# Fitting an antibody Fv to a Pedobacter SH3 domain-containing protein

We begin with an antibody Fv, a paired heavy and light chain, sitting against an SH3 domain-containing protein from Pedobacter. All the structures and binding effects we discuss are computed, and none is measured.

Our target, possibly one domain of that protein, is: MVNKKSSSVGKGGFANDLVEPLSVVRVKEINLHSGPGLSYPVIEKLKLNQKLKRLAKKGKWARVKVSSSGTLGYCKLEGIK

Our starting design is: VH: QVQLVQSGAEVKKPGSSVKVSCKASGGTFNNYFISWVRQAPGQGLEWMGWINITSGNKNYAQKFQGRVIITADESSNTAYMELNSLKSEDTAVYYCAKPGELYDGSSAIYDVFVLGIWGQGTMVTVSS VL: DIVLTQTPLSLPVSLGDQASISCRSSQSLLDDFGDNFLHWYLQKPGQSPKLLIYKASNRFSGVPDRFSGSGSGTDFTLKISRVEAEDLGVYFCSQTYHAPPITFGAGTKLELK

Predicted complex (target, then binder):
């Protein structure tokens, strides 16, 4: 955790050797929740191919950063790739 | 730098309604989640609800369910909080607030419930 | 709902004193990812609240390093190493682990003796 990075893709190289795993929404629409569970409110709806940075995962849930807005949230792992 | 500017103070009669506006200006607009928090004179802070300005998605604190209506106008970057059936205990300063820029390691993030930017507040006085 | 209990409710100080404010949560605020969702705000007289500390121990942008936060789970502390005049006001802890709703402690008033 301490050394995890969600910074940009390396500029001077051709590989993503220091970036957090990039993900995209793999279905038409998924919910971004305020916490890791269905009981947490939906704070945003994410669309197919929307870019995310995966910060962590546990169980069926990913903690993600929405790349365009920086919003922290949680979505089901099955909805992203 | 983002600023939140609220509408002016209001004096209301019991049983009436009030609608407070909160306009976001300057800085980036791509993460405008607005919470409403109130503070009765000499008292603590009480969260009322939030809205995502872009989608209109919202949630209310249970205490205010049925009396509060939170709305937004995305084209003007303005959120609104309407409180109905006012009582003397609704006398308070009403704040809008938005997420601040936080860090998880080197990554900048916004947690929608961690309120880094606050409006100036709107005093609402309910008296007969 | 989660109850946050702050102690003391009033903390008289002289400028230059060290100050310590406690916040106790009725339930753990530590998530499965190792983060404590406990935050500190300062409201100076006549002003809006300002975020000081997020996730127990991280200073928000522009907050002087004389402010530090510590604790985990249910017990949290805010410390000010040397109180300055601009530090006077009411300090609120806030939890977002079990949000909604966001809940706040009742506040600790830091005031001159």
């Amino acid at each position: 955790m301490v050394n995890k990075k969600s910074s940009s893709v390396g500029k001077g190289g051709f590989a993503n050797d220091l970036v957090e795993p990039l993900s995209v929404v793999r279905v038409k629409e998924i919910n971004l929740h305020s916490g890791p569970g269905l009981s947490y409110p939906v704070i945003e709806k994410l669309k197919l191919n929307q870019k995310l940075k995966r910060l962590a995962k546990k169980g069926k849930w990913a903690r993600v950063k929405v790349s365009s807005s920086g919003t922290l949230g949680y979505c089901k792992l099955e909805g992203i790739k | 730098q983002v600023q939140l500017v609220q509408s002016g103070a209001e004096v209301k009669k019991p049983g009436s309604s009030v609608k407070v506006s909160c306009k976001a200006s300057g800085g980036t607009f791509n993460n405008y989640f607005i919470s409403w928090v109130r503070q009765a004179p000499g008292q603590g802070l009480e969260w009322m609800g939030w809205i995502n300005i872009t989608s209109g998605n919202k949630n209310y604190a249970q205490k205010f369910q049925g009396r509060v209506i939170i709305t937004a106008d995305e084209s003007s970057n303005t959120a609104y909080m309407e409180l109905n059936s006012l009582k003397s205990e609704d006398t308070a300063v009403y704040y809008c607030a938005k997420p601040g820029e936080l860090y998880d390691g080197s990554s900048a993030i916004y947690d929608v419930f961690v309120l880094g930017i606050w409006g100036q507040g709107t005093m609402v006085t309910v008296s007969s | 709902d989660i109850v946050l209990t702050q102690t003391p409710l009033s903390l008289p100080v002289s400028l230059g004193d060290q100050a310590s404010i406690s916040c106790r949560s009725s339930q753990s605020l530590l998530d499965d990812f190792g983060d404590n969702f406990l935050h500190w705000y300062l409201q100076k007289p006549g002003q809006s609240p300002k975020l000081l500390i997020y996730k127990a121990s991280n200073r928000f942008s522009g907050v002087p390093d004389r402010f530090s936060g510590s604790g985990s789970g249910t017990d949290f502390t805010l410390k000010i190493s040397r109180v300055e005049a601009e530090d006077l006001g009411v300090y609120f802890c806030s939890q977002t682990y079990h949000a909604p709703p966001i809940t706040f402690g009742a506040g600790t008033k830091l005031e001159l003796k």

Residues are numbered sequentially along each chain, without an antibody numbering scheme.

The heavy CDR-H3 loop lies along a target strand, where heavy Tyr110 makes backbone-to-backbone hydrogen bonds with target Gly70 and Leu72. Heavy Ile109 rests against target Lys65 and Leu72, while heavy Phe33, Trp50 and Val112 gather around target Ile43. In CDR-L1, light Phe33 lies against target Ala56, Lys57, Lys58, Arg63 and Tyr74, and light Asp35 forms a salt bridge with that same arginine.

## 1. Heavy Ile109→Arg

With heavy Ile109→Arg, predicted affinity is lower than for the starting design. The arginine keeps the isoleucine's contacts with target Lys65 and Leu72, reaches target Leu55 and forms a salt bridge with target Glu20. But it also puts a positive charge beside Lys65, and heavy Asp111 loses touch with Leu72. These costs may outweigh the new bridge.

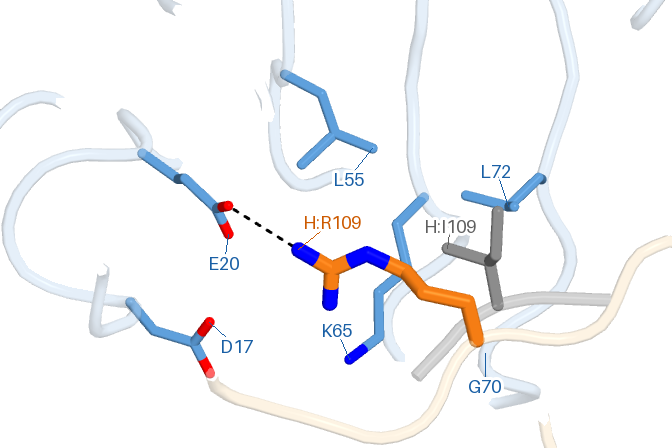
Heavy Ile109→Arg, with the old side chain in gray, the new one in orange, and target residues including Glu20, Lys65 and Leu72 in blue. Throughout, dashed lines are the polar contacts of just the one model drawn; only those that persist from model to model count as bonds in the text.

## 2. Heavy Val112→Asp and light Asp35→Asn

The mutant combining heavy Val112→Asp with light Asp35→Asn ranks far lower, and the model cannot place it reliably. In the running best, the valine meets target Ile43 and the aspartate pairs with target Arg63. We are putting a charge into a hydrophobic contact while removing one from a salt bridge, and either could be responsible.

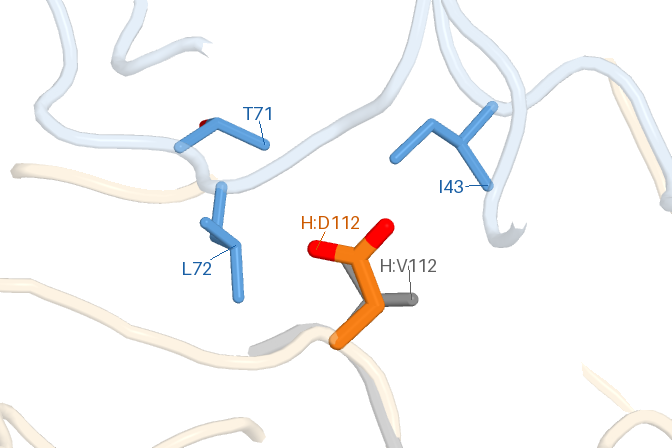
Heavy Val112→Asp, laid onto the earlier pose, with target Ile43, Thr71 and Leu72.

## 3. Heavy Tyr110→Val and light Tyr97→Lys

When heavy Tyr110→Val joins light Tyr97→Lys, the modelled interface deteriorates. Valine preserves the hydrogen bonds to target Gly70 and Leu72, which need only the backbone. The light tyrosine grazes target Tyr40, whereas lysine finds no lasting partner. Elsewhere, heavy Asp111 leaves Leu72 and light Asp32 loses its backbone hydrogen bond to target Lys58. We cannot divide the cost between the replacements.

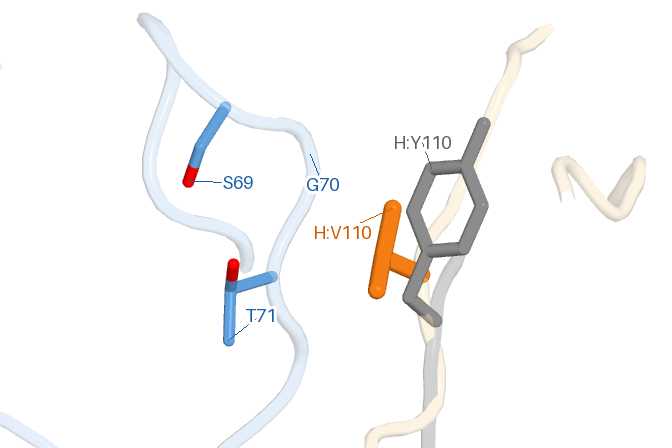
Heavy Tyr110→Val beside target Ser69, Gly70 and Thr71.

## 4. Heavy Ser107→Arg

Heavy Ser107→Arg is predicted to be deleterious. Serine only brushes target Lys65. The much longer arginine reaches target Leu55, bridges to target Glu20 and hydrogen-bonds to the backbone of target Asn16. However, the binder shifts, and both heavy Ile109 and Asp111 come away from target Leu72. The new contacts seem a poor exchange for the loop's original seating.

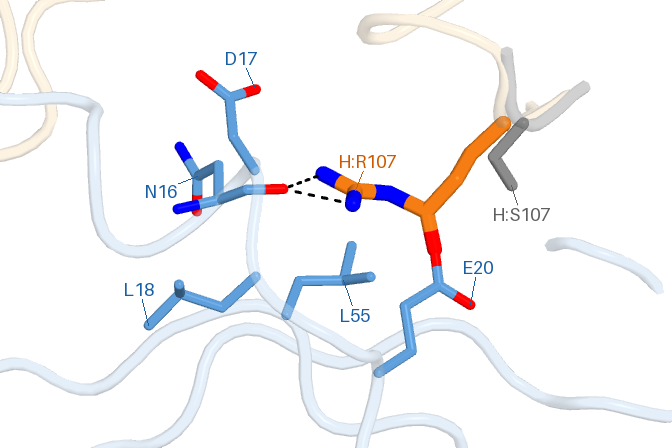
Heavy Ser107→Arg, with the old binder laid onto the new pose, near target Asn16, Glu20 and Leu55.

## 5. Light Phe33→Arg

Light Phe33→Arg makes the design far less likely to bind, by the model, and leaves no dependable pose. The phenylalanine ring normally spreads across a patch containing target Lys57, Lys58, Arg63 and Tyr74. An uncharged ring can lie against the hydrocarbon parts of those side chains, whereas arginine probably gives up that fit and faces repulsion too.

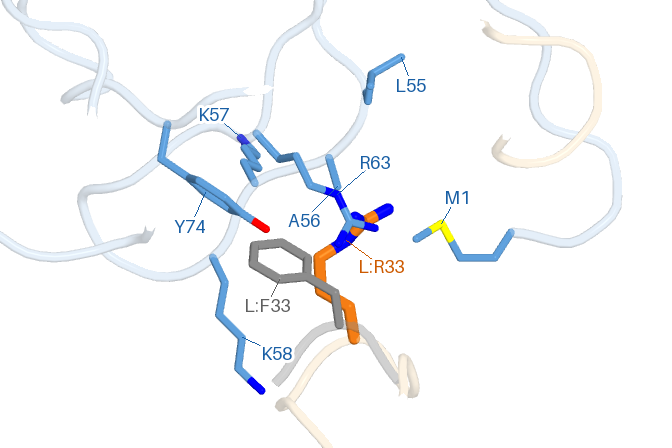
Light Phe33→Arg, laid onto the earlier pose, with target Lys57, Lys58, Arg63 and Tyr74.

## 6. Heavy Ser107→Gly

Heavy Ser107→Gly is predicted to be neutral. Glycine, like serine, makes only glancing contact with target Lys65. Light Asp32 loses its hydrogen bond to target Lys58 and light Phe33 loses target Tyr74, with little apparent cost. The serine side chain seems dispensable, and the starting design remains the running best.

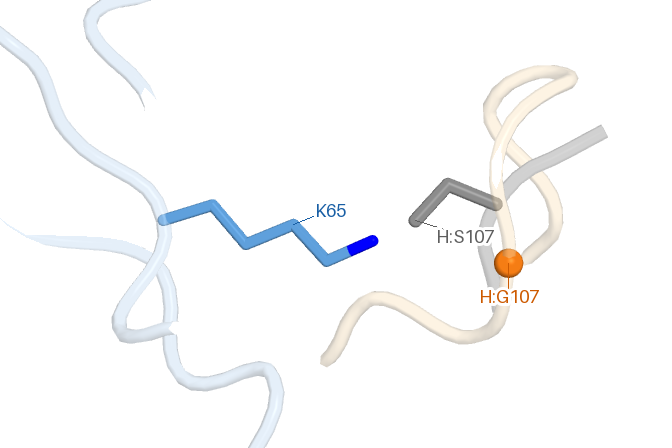
Heavy Ser107→Gly, with the old binder laid onto the new pose, beside target Lys65.

## 7. Heavy Asn31→Asp

After heavy Asn31→Asp, predicted affinity is much lower. Asparagine sits at the fringe of target Ser69 and Thr71, while aspartate settles against Ser69 in a shifted pose. The two are similar in shape, so we might suspect the new negative charge, with target Glu44 nearby. The contacts alone do not explain so large a drop.

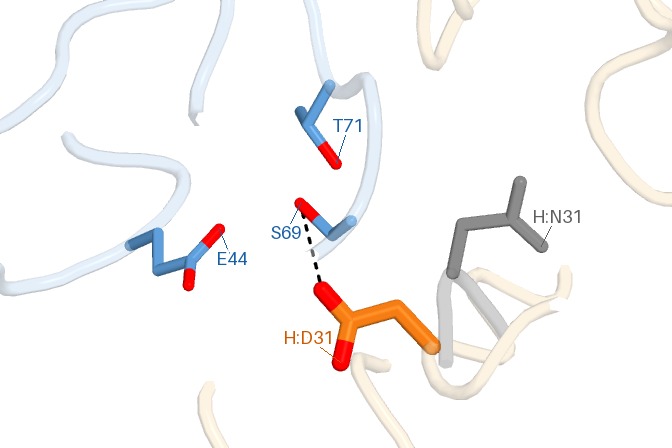
Heavy Asn31→Asp with target Glu44, Ser69 and Thr71.

## 8. Heavy Ser106→Ile and light Asp35→Tyr

Together, heavy Ser106→Ile and light Asp35→Tyr give a mutant that ranks lower. Neither residue at heavy 106 engages the target consistently. The light tyrosine lies against target Arg63 and hydrogen-bonds to it, but cannot supply the aspartate's opposite charge. Losing the salt bridge is a plausible cause, although the isoleucine could also affect its loop.

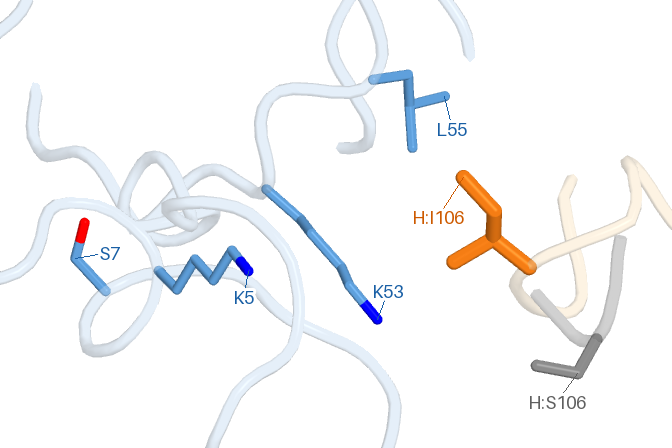
Heavy Ser106→Ile with target Lys5, Ser7, Lys53 and Leu55.

## 9. Light Thr96→Pro

With light Thr96→Pro, the modelled interface improves, and we have a new running best. Neither threonine nor proline holds a contact with the target, so we look elsewhere. Light Asp31 now meets target Pro36, light Phe33 reaches target Ala62, and light Phe37 meets target Tyr40. Meanwhile, light Pro100 leaves target Pro41, and the backbone hydrogen bonds from heavy Ala108 and light Asp32 disappear. Proline restricts the backbone, so it may act by shaping CDR-L3 and repositioning the neighboring CDR-L1.

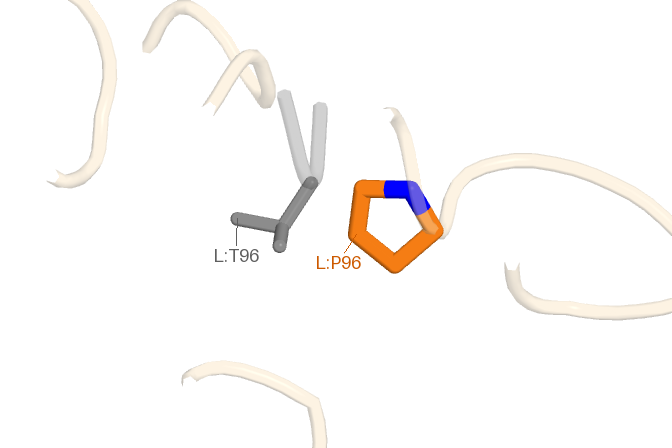
Light Thr96→Pro, with no target residue close enough to be drawn.

## 10. Light Phe33→Gln and light Asp35→Gly

Pairing light Phe33→Gln with light Asp35→Gly is predicted to be strongly deleterious. In the running best, the phenylalanine's patch also includes target Pro36 and Trp61, and the aspartate still bridges to target Arg63. Neither new residue keeps a hold on the target, and the binder adopts a different pose. Removing ring and charge together probably unseats CDR-L1.

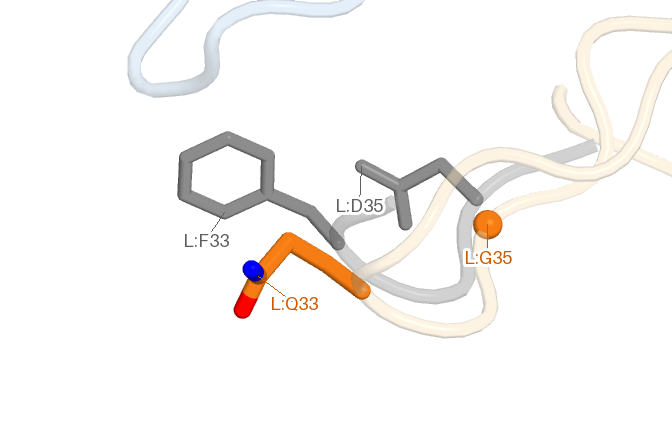
Light Phe33→Gln and Asp35→Gly, with the old binder laid onto the new pose and no target residue close enough to be drawn.

## 11. Light Tyr97→Met

Predicted affinity is higher with light Tyr97→Met, which we carry forward alongside light Pro96. By this stage, the tyrosine both touches and hydrogen-bonds to target Tyr40. Methionine gives up the bond but keeps the contact, and heavy Phe33 gains target Thr71. A flexible, nonpolar side chain may fit the target's ring more comfortably.

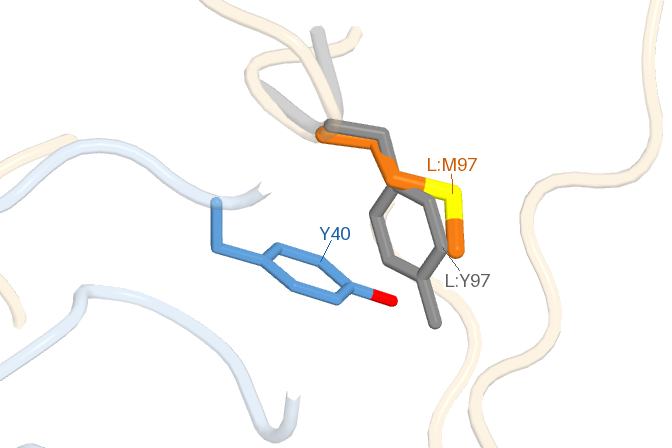
Light Tyr97→Met beside target Tyr40.

## 12. Heavy Tyr110→Asn and light Phe33→Ser

The mutant carrying heavy Tyr110→Asn and light Phe33→Ser is far less likely to bind, by the model, which finds no convincing placement. Asparagine could in principle keep the tyrosine's backbone bonds to target Gly70 and Leu72. Serine is much too small to cover the phenylalanine's patch. That makes the light replacement a natural suspect, though this pair does not isolate it.

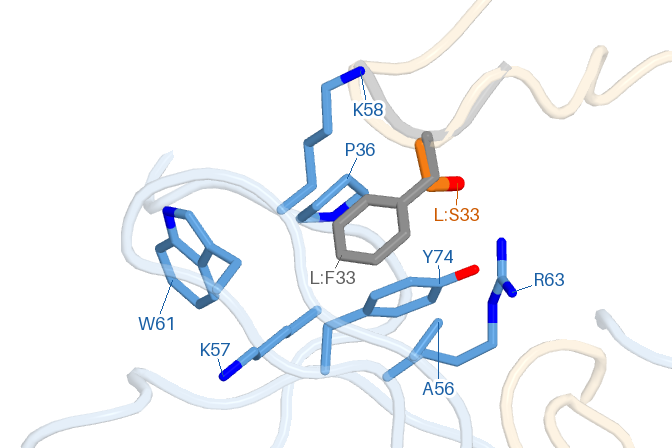
Light Phe33→Ser, laid onto the earlier pose, with target Pro36, Lys58, Trp61, Arg63 and Tyr74.

## 13. Light Asp31→Ala and light Phe37→Tyr

Under light Asp31→Ala and light Phe37→Tyr, the modelled interface deteriorates sharply. Position 31 trades target Pro36 for target Tyr40. Position 37 keeps Tyr40, exchanges target Gly35 for Pro41 and hydrogen-bonds to target Ser34. The binder shifts, light Phe33 loses target Ala62, and hydrogen bonds break between heavy Asn31 and target Thr71 and between heavy Ser107 and target Lys65. The local rearrangement appears to disturb both chains.

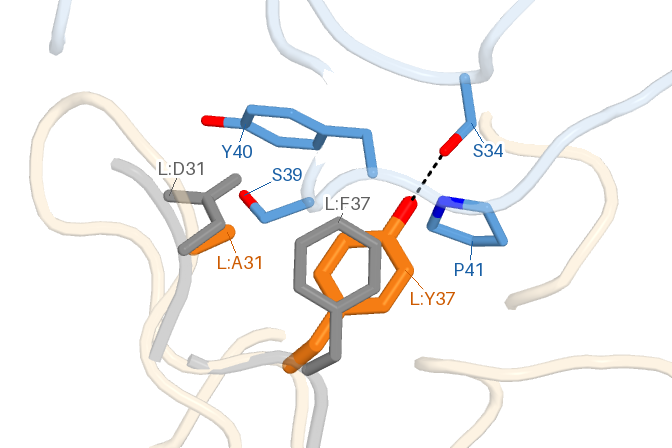
Light Asp31→Ala and Phe37→Tyr, with the old binder laid onto the new pose, near target Ser34, Tyr40 and Pro41.

## 14. Heavy Asn30→Leu and light Asp35→Glu

Heavy Asn30→Leu with light Asp35→Glu ranks about level with the running best, and we keep neither. Leucine touches target Ser69, where asparagine has no regular partner. Glutamate retains the salt bridge to target Arg63 and also lies against it. This suggests that the arginine accepts either length of acidic side chain.

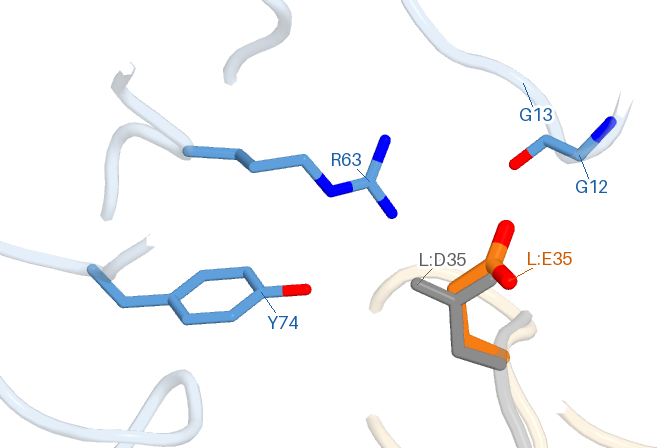
Light Asp35→Glu with target Gly12, Gly13, Arg63 and Tyr74.

## 15. Heavy Ile109→Asp and heavy Phe113→Asn

Predicted affinity is far lower for heavy Ile109→Asp combined with heavy Phe113→Asn. Aspartate keeps target Lys65 and Leu72 and adds a salt bridge to the lysine. But where phenylalanine covers target Ser34, Pro41 and Ile43, asparagine merely skims Ser34. Heavy Asp111 leaves Leu72, and light Phe37 trades target Gly35 and Tyr40 for Tyr74. The bridge apparently cannot compensate for losing two hydrophobic side chains.

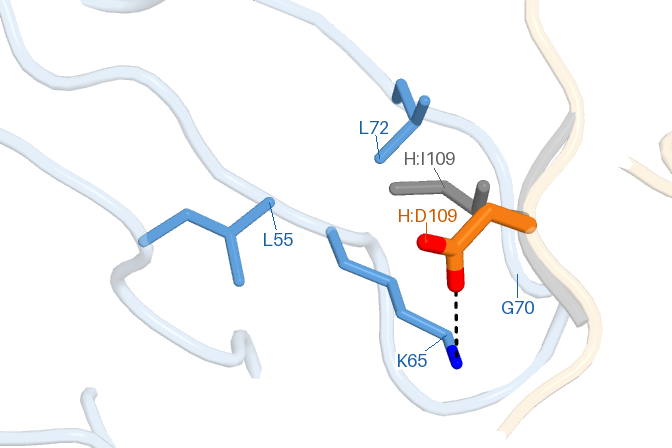
Heavy Ile109→Asp with target Leu55, Lys65, Gly70 and Leu72.

## 16. Heavy Asn57→Ile and heavy Glu101→Leu

Heavy Asn57→Ile together with heavy Glu101→Leu is predicted to be beneficial, and both enter the running best. The asparagine by now hardly reaches target Glu44, while isoleucine rests against it. Neither residue at heavy 101 has a persistent target contact. Heavy Asp104, however, gains target Leu55 and a salt bridge to target Arg63, as heavy Asn31 and Ser107 lose their hydrogen bonds. The gain could reflect better packing, a reshaped CDR-H3, or both.

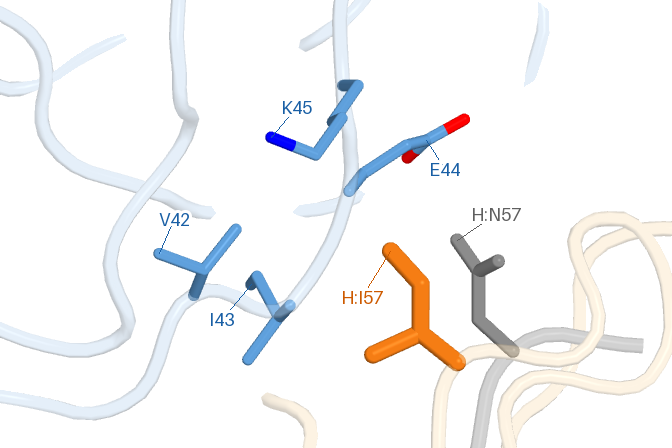
Heavy Asn57→Ile with target Val42, Ile43, Glu44 and Lys45.

## 17. Heavy Asn31→Leu and light Asp35→Glu

With heavy Asn31→Leu and light Asp35→Glu, predicted affinity is essentially unchanged, so the running best stands. Leucine drops the faint contacts with target Ser69 and Thr71, while glutamate again preserves the bridge to target Arg63. Light Lys55 no longer sits close to that like-charged arginine, without evident benefit. Tolerance of leucine fits our suspicion that charge is the difficulty with aspartate at heavy 31.

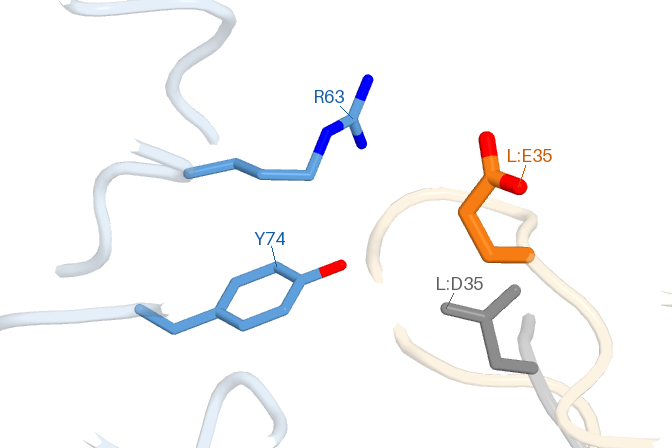
Light Asp35→Glu beside target Arg63 and Tyr74.

## What this target wants from a binder

Our best design is mutant 16, carrying light Thr96→Pro and Tyr97→Met with heavy Asn57→Ile and Glu101→Leu. It ranks far higher than the start, and its interface is predicted with confidence.

Its sequence is: VH: QVQLVQSGAEVKKPGSSVKVSCKASGGTFNNYFISWVRQAPGQGLEWMGWINITSGIKNYAQKFQGRVIITADESSNTAYMELNSLKSEDTAVYYCAKPGLLYDGSSAIYDVFVLGIWGQGTMVTVSS VL: DIVLTQTPLSLPVSLGDQASISCRSSQSLLDDFGDNFLHWYLQKPGQSPKLLIYKASNRFSGVPDRFSGSGSGTDFTLKISRVEAEDLGVYFCSQPMHAPPITFGAGTKLELK

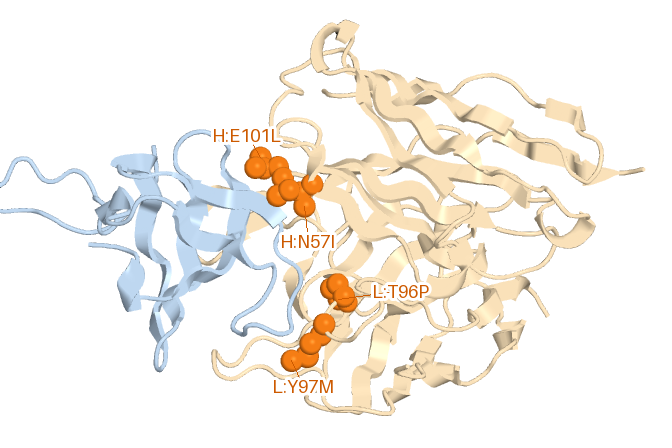
The final complex, with the target pale blue, the binder pale orange, and side chains that differ from the start as orange spheres.

On the light chain, the predictions favor the aromatic Phe33 against the target patch around Lys58, Trp61, Arg63 and Tyr74. They favor an acid at light 35 facing target Arg63, which heavy Asp104 also engages. Light Pro96 appears to help indirectly, while nonpolar light Met97 and Phe37 meet target Tyr40.

On the heavy chain, they favor keeping the backbone pairing of Tyr110 with target Gly70 and Leu72, with hydrophobic Ile109 alongside. Heavy Phe33, Trp50 and Val112 supply nonpolar cover for target Ile43, and heavy Phe113 does so for target Pro41. Heavy Ile57 and Leu101 are supported only as a pair.

The predictions argue against arginine at light 33, heavy 107 or heavy 109, and against aspartate at heavy 31. Mutants that make heavy 112 or 113 polar also rank far lower, though each carries a second replacement. Above all, the model favors preserving the hydrophobic contacts and the seating of the loops over adding a salt bridge at their expense.